Changes to a nanobody against a bacterial molybdopterin molybdenumtransferase

The target is molybdopterin molybdenumtransferase, possibly a single domain of it: MGIKEINVIRKPRVYVIITGNELVEPGEKLEEGKIYDANSFSLYSALKSAGVEEIETKRVKDDFVEVKKEFYKALEFADIIIFSGGISVGKYDFVRDLMKKERVETIFYRVRQKPGKPLYFGKLNKKLIFALPGNPAAVLVCFYEYVYPAIRALSGFKNIFLPEKEFVLLKEIRKKTDRLWFLKGKIKGNGVLPLDFQESHMLSSFAIADCLILAPRNRKFIKKAEKIKVHLLY

The starting nanobody is: QVQLVESGGGLVQPGGSLRLSCAASRSISRFAYLGWYRQAPGKERESVASHLLGVFTNYADSVKGRFTISRDNAKNTVYLQMNSLKPEDTAVYYCTTRDFYEAETSWGQGTQVTVSS

A model of the two together, with the target as the first chain:
């Protein structure tokens, strides 16, 4: 009897834990922290677009015991666990404390970029744990730059990152900081146009963006007509 | 900017072994994607081995069980141990890394591996 080995490409199971204050009903805006429930819809859509078929989303109180309980449920179900919401407030960082108590190996915490500085990535056994920033623009940037590669790696793809190309910058970029900036962009021929501030705030801005423009760390001013790196979204 | 320099290529007989090294100009600690790719004449560049964030290790089906990717963080070096080499393994081998803090992908210039009697 021969041993038959079957290699099956598997999509990872993803568990999204949404934490924070009272959630905002569709069409209402009570507080900026409460708009983060719209992020769960954006994350769900992005996960589906990345080919994830099994997604659980659970809303929990902004309470350490309830978050811990849900985390254990997520560990039973998922290959990737994503925390979303307003957990990182003041000196009480529930996610970091929970990861420390549960002996999750921290791969990195806080990145030197904009948007998305308060980002967590950790590992427990073969499970990956992300905590994404609550800002709507930052959530999807961090998803595509950090969660998306993890999804593709678990799915068995050989090329796991967004494709990287250079385009001619069609409008100068002025940065207030020397951090790496990710800006949504629209490709026009061999050029790329940064989407303006209002467009980058809209939930649909990823639907109209072709790429993320990488405005490098060591520069505050990038001139029109320079070549600049982009990460292609589609 | 991370500079990557491959070494350890050369001519080897079928069934032989080689160890490729990729020296990085700065730390390649726990925050990197590390990969080996190869390109034979007239063929597309293909992934051979990869290591994501110290968490995942993937190999091309054609090299599983024969090749091993590893790293030495103290020496800022990535390795590819190649055993039981076949003529089909003849290619230029490239090291690549992605630094998540810099959001930069870097490639080495490549090292030639030739498997021939």
């Amino acid at each position: 009897m021969g041993i038959k080995e079957i290699n099956v490409i598997r999509k990872p199971r993803v568990y999204v834990i949404i934490t924070g204050n009272e959630l905002v009903e569709p069409g209402e805006k009570l507080e900026e922290g409460k708009i983060y429930d719209a992020n769960s819809f954006s994350l769900y859509s992005a996960l589906k677009s990345a080919g994830v078929e099994e997604i659980e989303t659970k809303r929990v109180k902004d309470d350490f015991v309830e978050v811990k309980k849900e985390f254990y449920k997520a560990l039973e179900f998922a290959d990737i666990i994503i925390f979303s919401g307003g957990i990182s407030v003041g000196k009480y960082d529930f996610v970091r404390d929970l990861m420390k108590k549960e002996r999750v190996e921290t791969i990195f915490y806080r990145v030197r970029q904009k948007p998305g500085k308060p980002l967590y990535f950790g590992k427990l056994n073969k499970k990956l744990i992300f905590a994404l920033p609550g800002n709507p623009a930052a959530v999807l940037v961090c998803f595509y730059e950090y969660v998306y590669p993890a999804i593709r790696a678990l799915s068995g793809f050989k090329n796991i990152f967004l494709p990287e190309k250079e385009f001619v910058l069609l409008k100068e970029i002025r940065k207030k900081t020397d951090r790496l900036w990710f800006l949504k962009g629209k490709i026009k021929g061999n050029g790329v146009l940064p989407l303006d501030f209002q467009e980058s705030h809209m939930l649909s801005s990823f639907a109209i963006a072709d790429c993320l423009i990488l405005a490098p760390r060591n520069r505050k001013f990038i001139k029109k007509a320079e070549k600049i790196k982009v990460h292609l979204l589609y | 900017q991370v500079q990557l320099v491959e070494s350890g290529g050369g001519l080897v007989q079928p069934g032989g072994s080689l160890r490729l090294s990729c020296a990085a100009s700065r730390s390649i600690s726990r925050f990197a994607y590390l990969g080996w790719y190869r390109q034979a004449p007239g063929k597309e560049r293909e992934s051979v081995a990869s290591h994501l964030l110290g968490v995942f290790t993937n190999y091309a089906d054609s090299v599983k069980g024969r090749f091993t990717i590893s790293r030495d963080n103290a020496k800022n070096t990535v390795y590819l141990q190649m055993n039981s080499l076949k003529p089909e393994d003849t290619a230029v081998y490239y090291c690549t890394t992605r630094d998540f803090y810099e959001a930069e992908t870097s490639w080495g210039q490549g090292t030639q591996v030739t498997v021939s009697s």

Every structure and binding effect here comes from computation, not experiment. Residues are numbered sequentially along each chain, not by an antibody scheme.

The binder starts with all three CDR loops on the target. In CDR1, Phe31 rests on the target's Ile107 and Phe108, and Tyr33 on its Ile160 and Phe161. CDR2 covers a nonpolar patch that includes target strand residues Phe121 and Leu128 and helix residues Ala153 and Leu154. In CDR3, Arg98 and Glu102 form salt bridges with the target's Glu145 and Arg217, and Phe100 lies against its Tyr146 and Phe161. Each variant is built on the parent, the best design so far, and its changes are dropped unless it becomes the new parent.

Variant 1. In CDR3, Arg98, which pairs with the target's Glu145 and leans on its Phe161, changes to Lys. Tyr101, against target Val111, changes to Phe. Predicted binding is greatly reduced, and the model cannot place the binder reliably. Both changes look mild, but Lys lacks the flat, multiply hydrogen-bonding tip of Arg, and Phe lacks a hydroxyl. Either loss could matter.

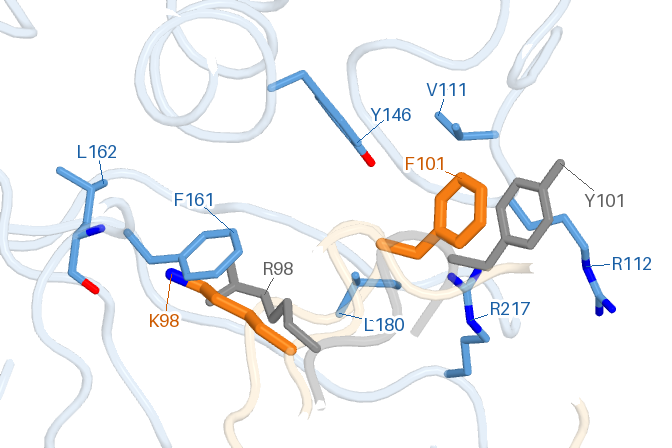
Arg98 to Lys and Tyr101 to Phe, overlaid on the parent's pose near target Val111 and Phe161, with old side chains gray, new ones orange and target residues blue. Here and below, any dashes link polar atoms that lie close in one sampled model; the text counts only contacts that most of the models share.

Variant 2. The changes are Phe31 to Asn in CDR1, and Glu102 to Thr and Thr105 to Ile in CDR3. On the target, Phe31 covers Ile107 and Phe108, Glu102 pairs with Arg217, and Thr105 grazes Glu164. Predicted binding falls sharply, with no dependable pose. Giving up an aromatic contact and a salt bridge together may be too costly.

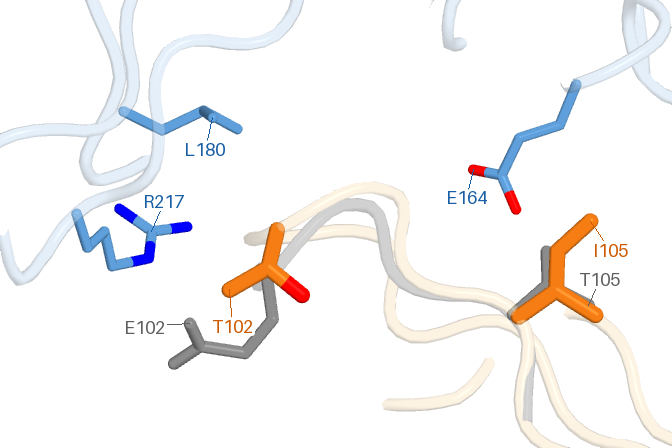
Glu102 to Thr and Thr105 to Ile, overlaid on the parent's pose beside target Glu164, Leu180 and Arg217.

Variant 3. Ala32 in CDR1, which has no consistent contact with the target, changes to Asp. Predicted binding is reduced, and the binder's placement becomes uncertain. The contacts offer no explanation.

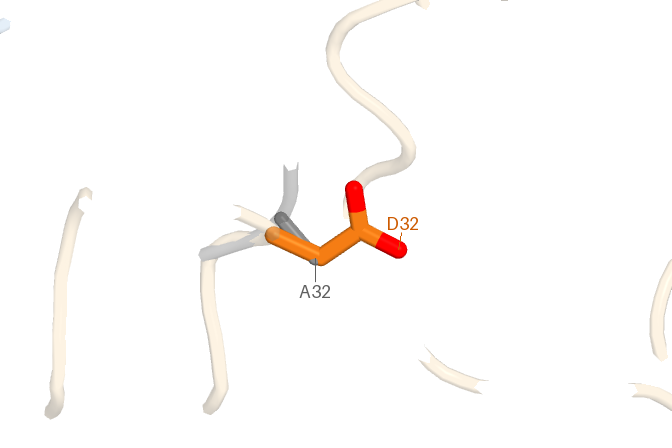
Ala32 to Asp, with no target residue near enough to draw.

Variant 4. Phe56, on the target's Leu128, Ala153 and Leu154, changes to Trp. Phe100, against its Tyr146 and Phe161, changes to Glu, and Glu102, the partner of its Arg217, to Gln. The result is a large reduction in predicted binding and no trustworthy pose. Extra bulk in CDR2, a charge among aromatic rings and a neutralized salt bridge are all plausible causes.

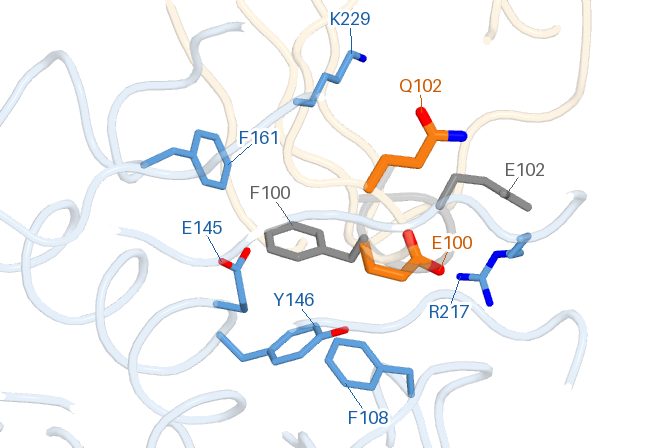
Phe100 to Glu and Glu102 to Gln, overlaid on the parent's pose near target Tyr146, Phe161 and Arg217.

Variant 5. Tyr59 in CDR2, which only brushes the target's Lys158, changes to Leu. This variant has reduced predicted binding. Leu59 makes no lasting contact, and the binder's Ser47 and Phe31 lose target Lys158 and Phe108, respectively, though other contacts form. The tyrosine may help indirectly, by supporting its neighbors.

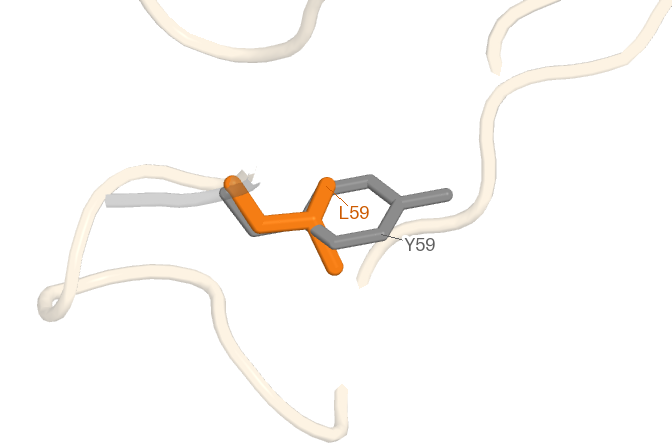
Tyr59 to Leu, with no target residue within drawing distance.

Variant 6. Ala103 in CDR3, resting on the target's Leu180, changes to Asn. Predicted binding is improved, and this variant becomes the parent. Asn103 keeps that contact and hydrogen-bonds to target Tyr146, while the binder's Leu53 gains target Ile107 and Leu128. The small amide probably helps by reaching a polar partner that a methyl group cannot use.

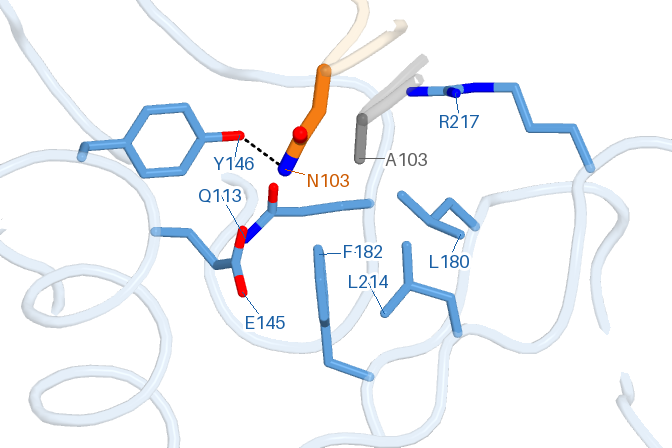
Ala103 to Asn, near target Tyr146, Leu180 and Phe182.

Variant 7. Phe31, now on the target's Glu105 and Ile107, changes to Val. Arg98, paired with its Glu145, changes to His, and Asn103, bonded to its Tyr146, to Asp. Predicted binding drops steeply, and no reliable pose emerges. His is shorter than Arg and mostly neutral, while Asp adds negative charge near target Glu145, so repulsion may replace attraction. The smaller Val could also contribute.

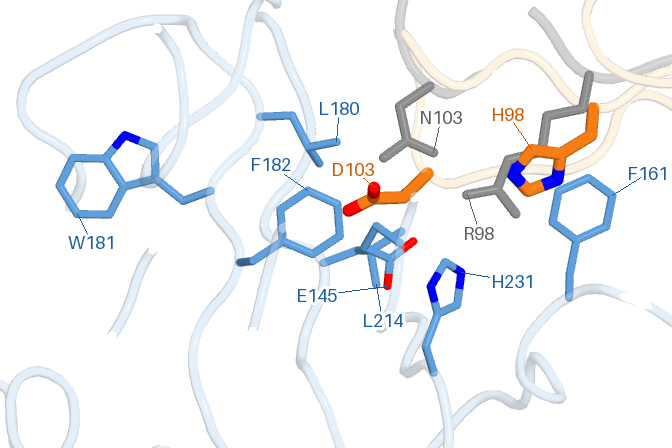
Arg98 to His and Asn103 to Asp, overlaid on the parent's pose near target Glu145, Phe161 and Leu180.

Variant 8. The changes are Arg30 to Lys in CDR1, Phe56 to Gly and Arg98 to Ser. The two arginines pair with the target's Glu105 and Glu145, respectively, and Phe56 touches its Lys126, Leu128 and Leu154. Predicted binding is much reduced, and the pose is unresolved. Gly cannot cover the leucines and Ser cannot form a salt bridge, so two anchors probably disappear at once.

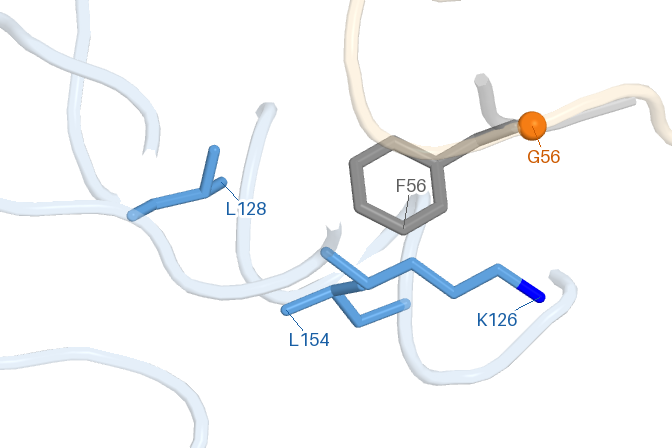
Phe56 to Gly, overlaid on the parent's pose by target Lys126, Leu128 and Leu154.

Variant 9. Ala32, still without a steady partner, changes to Asp. Asn58 in CDR2, hydrogen-bonded to the backbone of target Ala153, changes to Leu, and Tyr101, now on target Phe108, to Lys. Predicted binding improves, and all three changes pass into the new parent. The pose shifts: Leu58 lies on the target's Ala153 and Ile160, Lys101 bonds backbone to backbone with its Arg112, and Asp32 skims its Ile107 and Phe108. Framework Glu46 gains a salt bridge to target Lys158, while the binder's Arg30 and Phe31 lose contacts. Leu plausibly suits this nonpolar surface, but no change is isolated. Asp32 alone was unfavorable, so it either depends on context or is outweighed here.

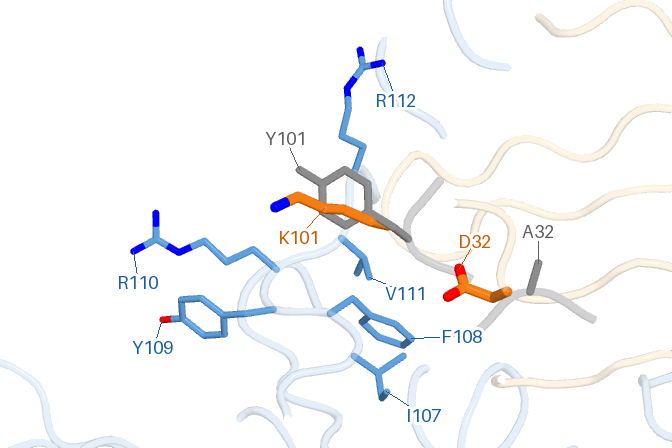
Tyr101 to Lys and Ala32 to Asp, along the target stretch from Ile107 to Arg112.

Variant 10. Glu102 changes to Thr. In the parent it forms a salt bridge with the target's Arg112 and a backbone hydrogen bond to its Arg217. Predicted binding is reduced. Thr102 makes only glancing contact with target Leu180 and Arg217, probably because it has neither the reach nor the charge to engage the arginines.

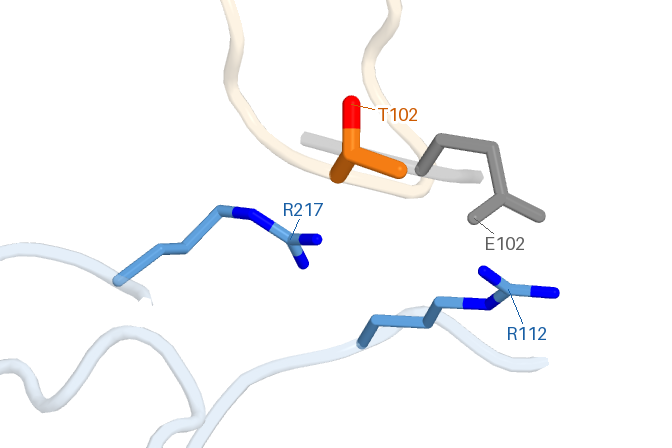
Glu102 to Thr, beside target Arg112 and Arg217.

Variant 11. The changes are Tyr33 to Ser, Leu52 to Arg and Phe56 to Leu. On the target, Tyr33 covers Ile160 and Phe161, Leu52 touches Ile160, and Phe56 meets Leu128, Ala153 and Leu154. A large loss of predicted binding follows, with no credible pose. Removing two rings and adding a charge likely spoils the hydrophobic fit, though the shares cannot be separated.

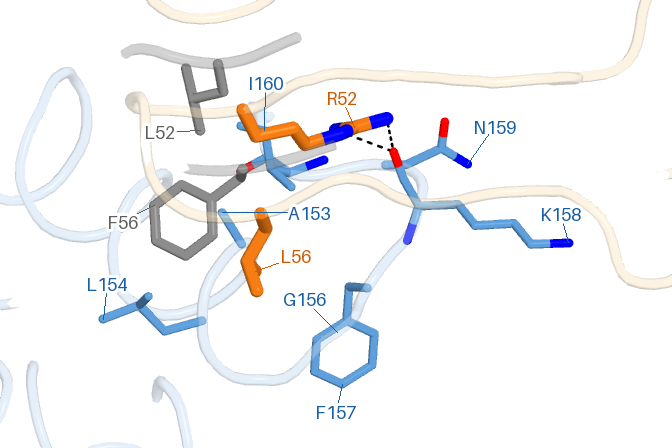
Leu52 to Arg and Phe56 to Leu, near target Ala153, Leu154 and Ile160.

Variant 12. Val55 in CDR2, against the target's Lys123, changes to Ser. Predicted binding is essentially unchanged, so the parent stays. Ser55 keeps the contact and adds a hydrogen bond to the same lysine, while contacts elsewhere come and go. A bond to a probably exposed lysine competes with water and may bring little net gain.

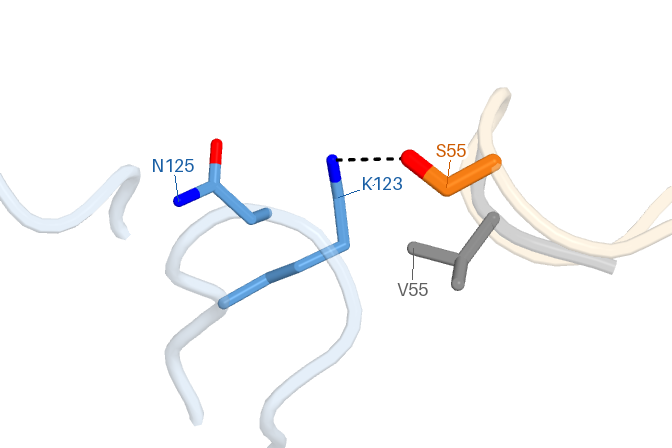
Val55 to Ser, next to target Lys123 and Asn125.

Variant 13. Leu52 in CDR2, touching the target's Ile160, changes to Phe. Lys101, whose backbone bonds to that of target Arg112, returns to Tyr. The pair gives improved predicted binding and becomes the parent. In a shifted pose, Phe52 spans the target's Pro149, Ala150, Ala153, Ile160 and Phe161. Tyr101 keeps the backbone bond and lies along target Arg110, Val111 and Arg112. Phe may fill the space between helix and loop better, and Tyr avoids placing a positive charge by arginines. Either or both could account for the gain.

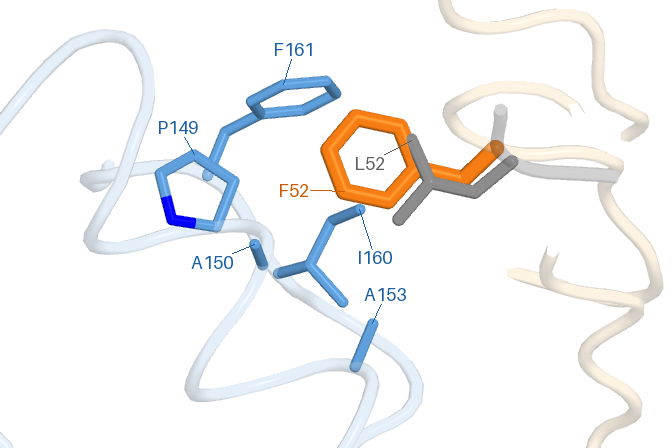
Leu52 to Phe, among target Pro149, Ala150, Ala153, Ile160 and Phe161.

Variant 14. Tyr101, lying along the target's Arg110 to Arg112, changes to Lys. Glu102, now paired with both target Arg112 and Arg217, changes to Thr. Predicted binding goes down. Lys101 moves to the target's Phe108 and makes a backbone hydrogen bond to its Tyr146, while Thr102 loses both salt bridges. Thr102 was already unfavorable alone, so this says little about Lys101.

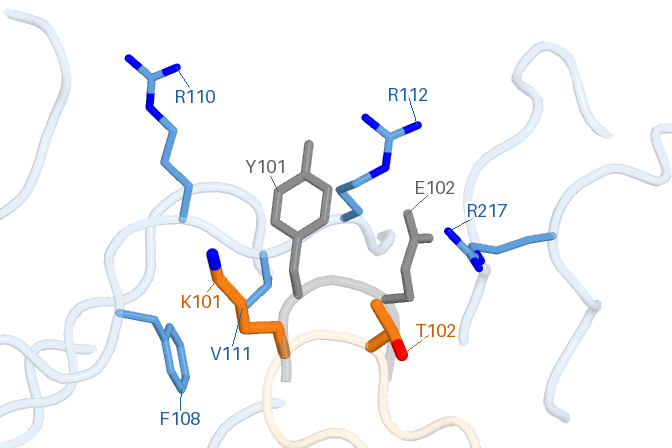
Tyr101 to Lys and Glu102 to Thr, near target Phe108, Arg112 and Arg217.

Variant 15. Phe100 in CDR3, nestled among the target's Phe108, Val111, Leu119 and Tyr146, changes to Ser. The change reduces predicted binding. Ser100 retains the backbone hydrogen bond to target Tyr146 and still touches Phe108, but the remaining packing is gone. This suggests that the ring itself contributes, by filling a hydrophobic hollow.

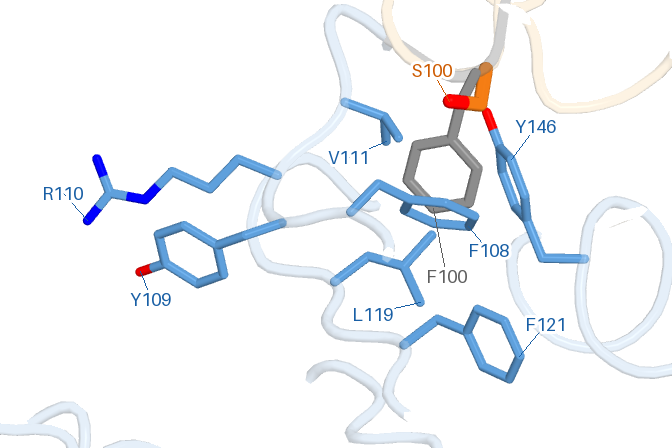
Phe100 to Ser, surrounded by target Phe108, Val111, Leu119 and Tyr146.

Variant 16. Thr105 in CDR3, which has no persistent target contact, changes to Arg. Predicted binding is improved, making this variant the parent. Arg105 reaches the target's Phe161. Its length, and perhaps the attraction between its positive charge and the aromatic ring, may explain the gain.

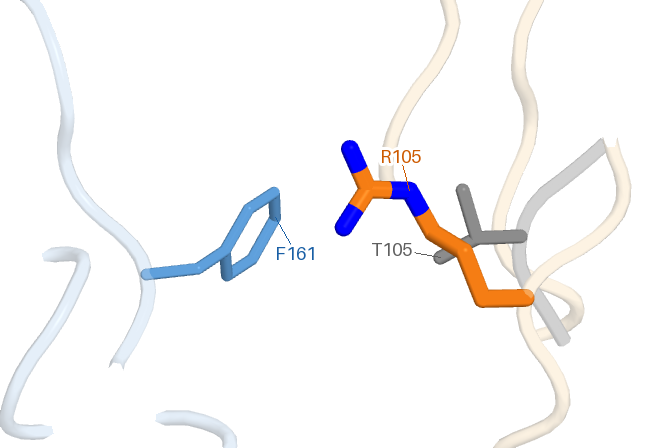
Thr105 to Arg, beside target Phe161.

Variant 17. The changes are Phe56 to Tyr, Arg98 to Leu and Tyr101 to Trp. On the target, Phe56 covers Leu128, Ala150, Ala153 and Leu154, Arg98 binds Glu145 and rests on Tyr146 and Phe161, and Tyr101 touches Arg110. Predicted binding is strongly reduced, and the pose shifts. Tyr56 leaves the alanines, touching target Ile6 and bonding to the backbone of Lys126, while Trp101 adds target Arg112. Leu98 keeps only Phe161, and the binder's Phe100 loses its bond to target Tyr146. The lost salt bridge is a likely cause, though not an isolated one.

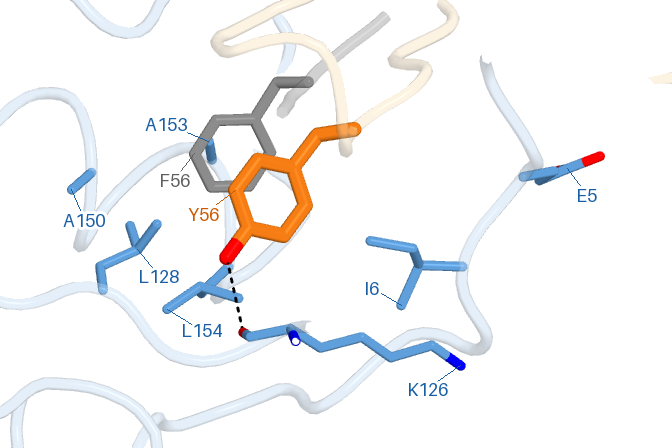
Phe56 to Tyr, near target Ile6, Lys126, Leu128 and Leu154.

The best design overall is variant 16: QVQLVESGGGLVQPGGSLRLSCAASRSISRFDYLGWYRQAPGKERESVASHFLGVFTLYADSVKGRFTISRDNAKNTVYLQMNSLKPEDTAVYYCTTRDFYENERSWGQGTQVTVSS

It carries Ala32 to Asp, Leu52 to Phe, Asn58 to Leu, Ala103 to Asn and Thr105 to Arg. Its modelled interface is confident, and its predicted binding is greatly improved over the start.

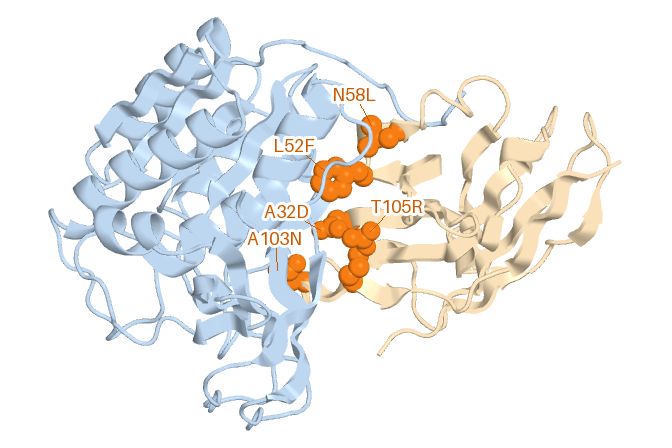
The final complex, with the target pale blue, the binder pale orange and side chains that differ from the start as orange spheres.

The predictions favor a binder that covers the target's nonpolar surface from Leu128 across Ala150, Ala153 and Leu154 to Ile160 and Phe161. The binder's Tyr33, Phe52, Phe56 and Leu58 do this, although none was tested alone. In CDR3, single changes support Phe100 for the hollow by target Phe108, Leu119 and Tyr146, and Glu102 for the target's Arg112 and Arg217. They also support Asn103 for its hydrogen bond to target Tyr146, and Arg105 for reaching target Phe161. Binder position 55 accepts Val or Ser, and position 101 appears in favorable variants as both Tyr and Lys.

The predictions weigh against small polar residues at binder positions 100 and 102, and against trading Tyr59 for Leu. Arg98, opposite target Glu145, and Phe56 also look best left alone: every variant that replaces either shows a large predicted loss, though always alongside other changes.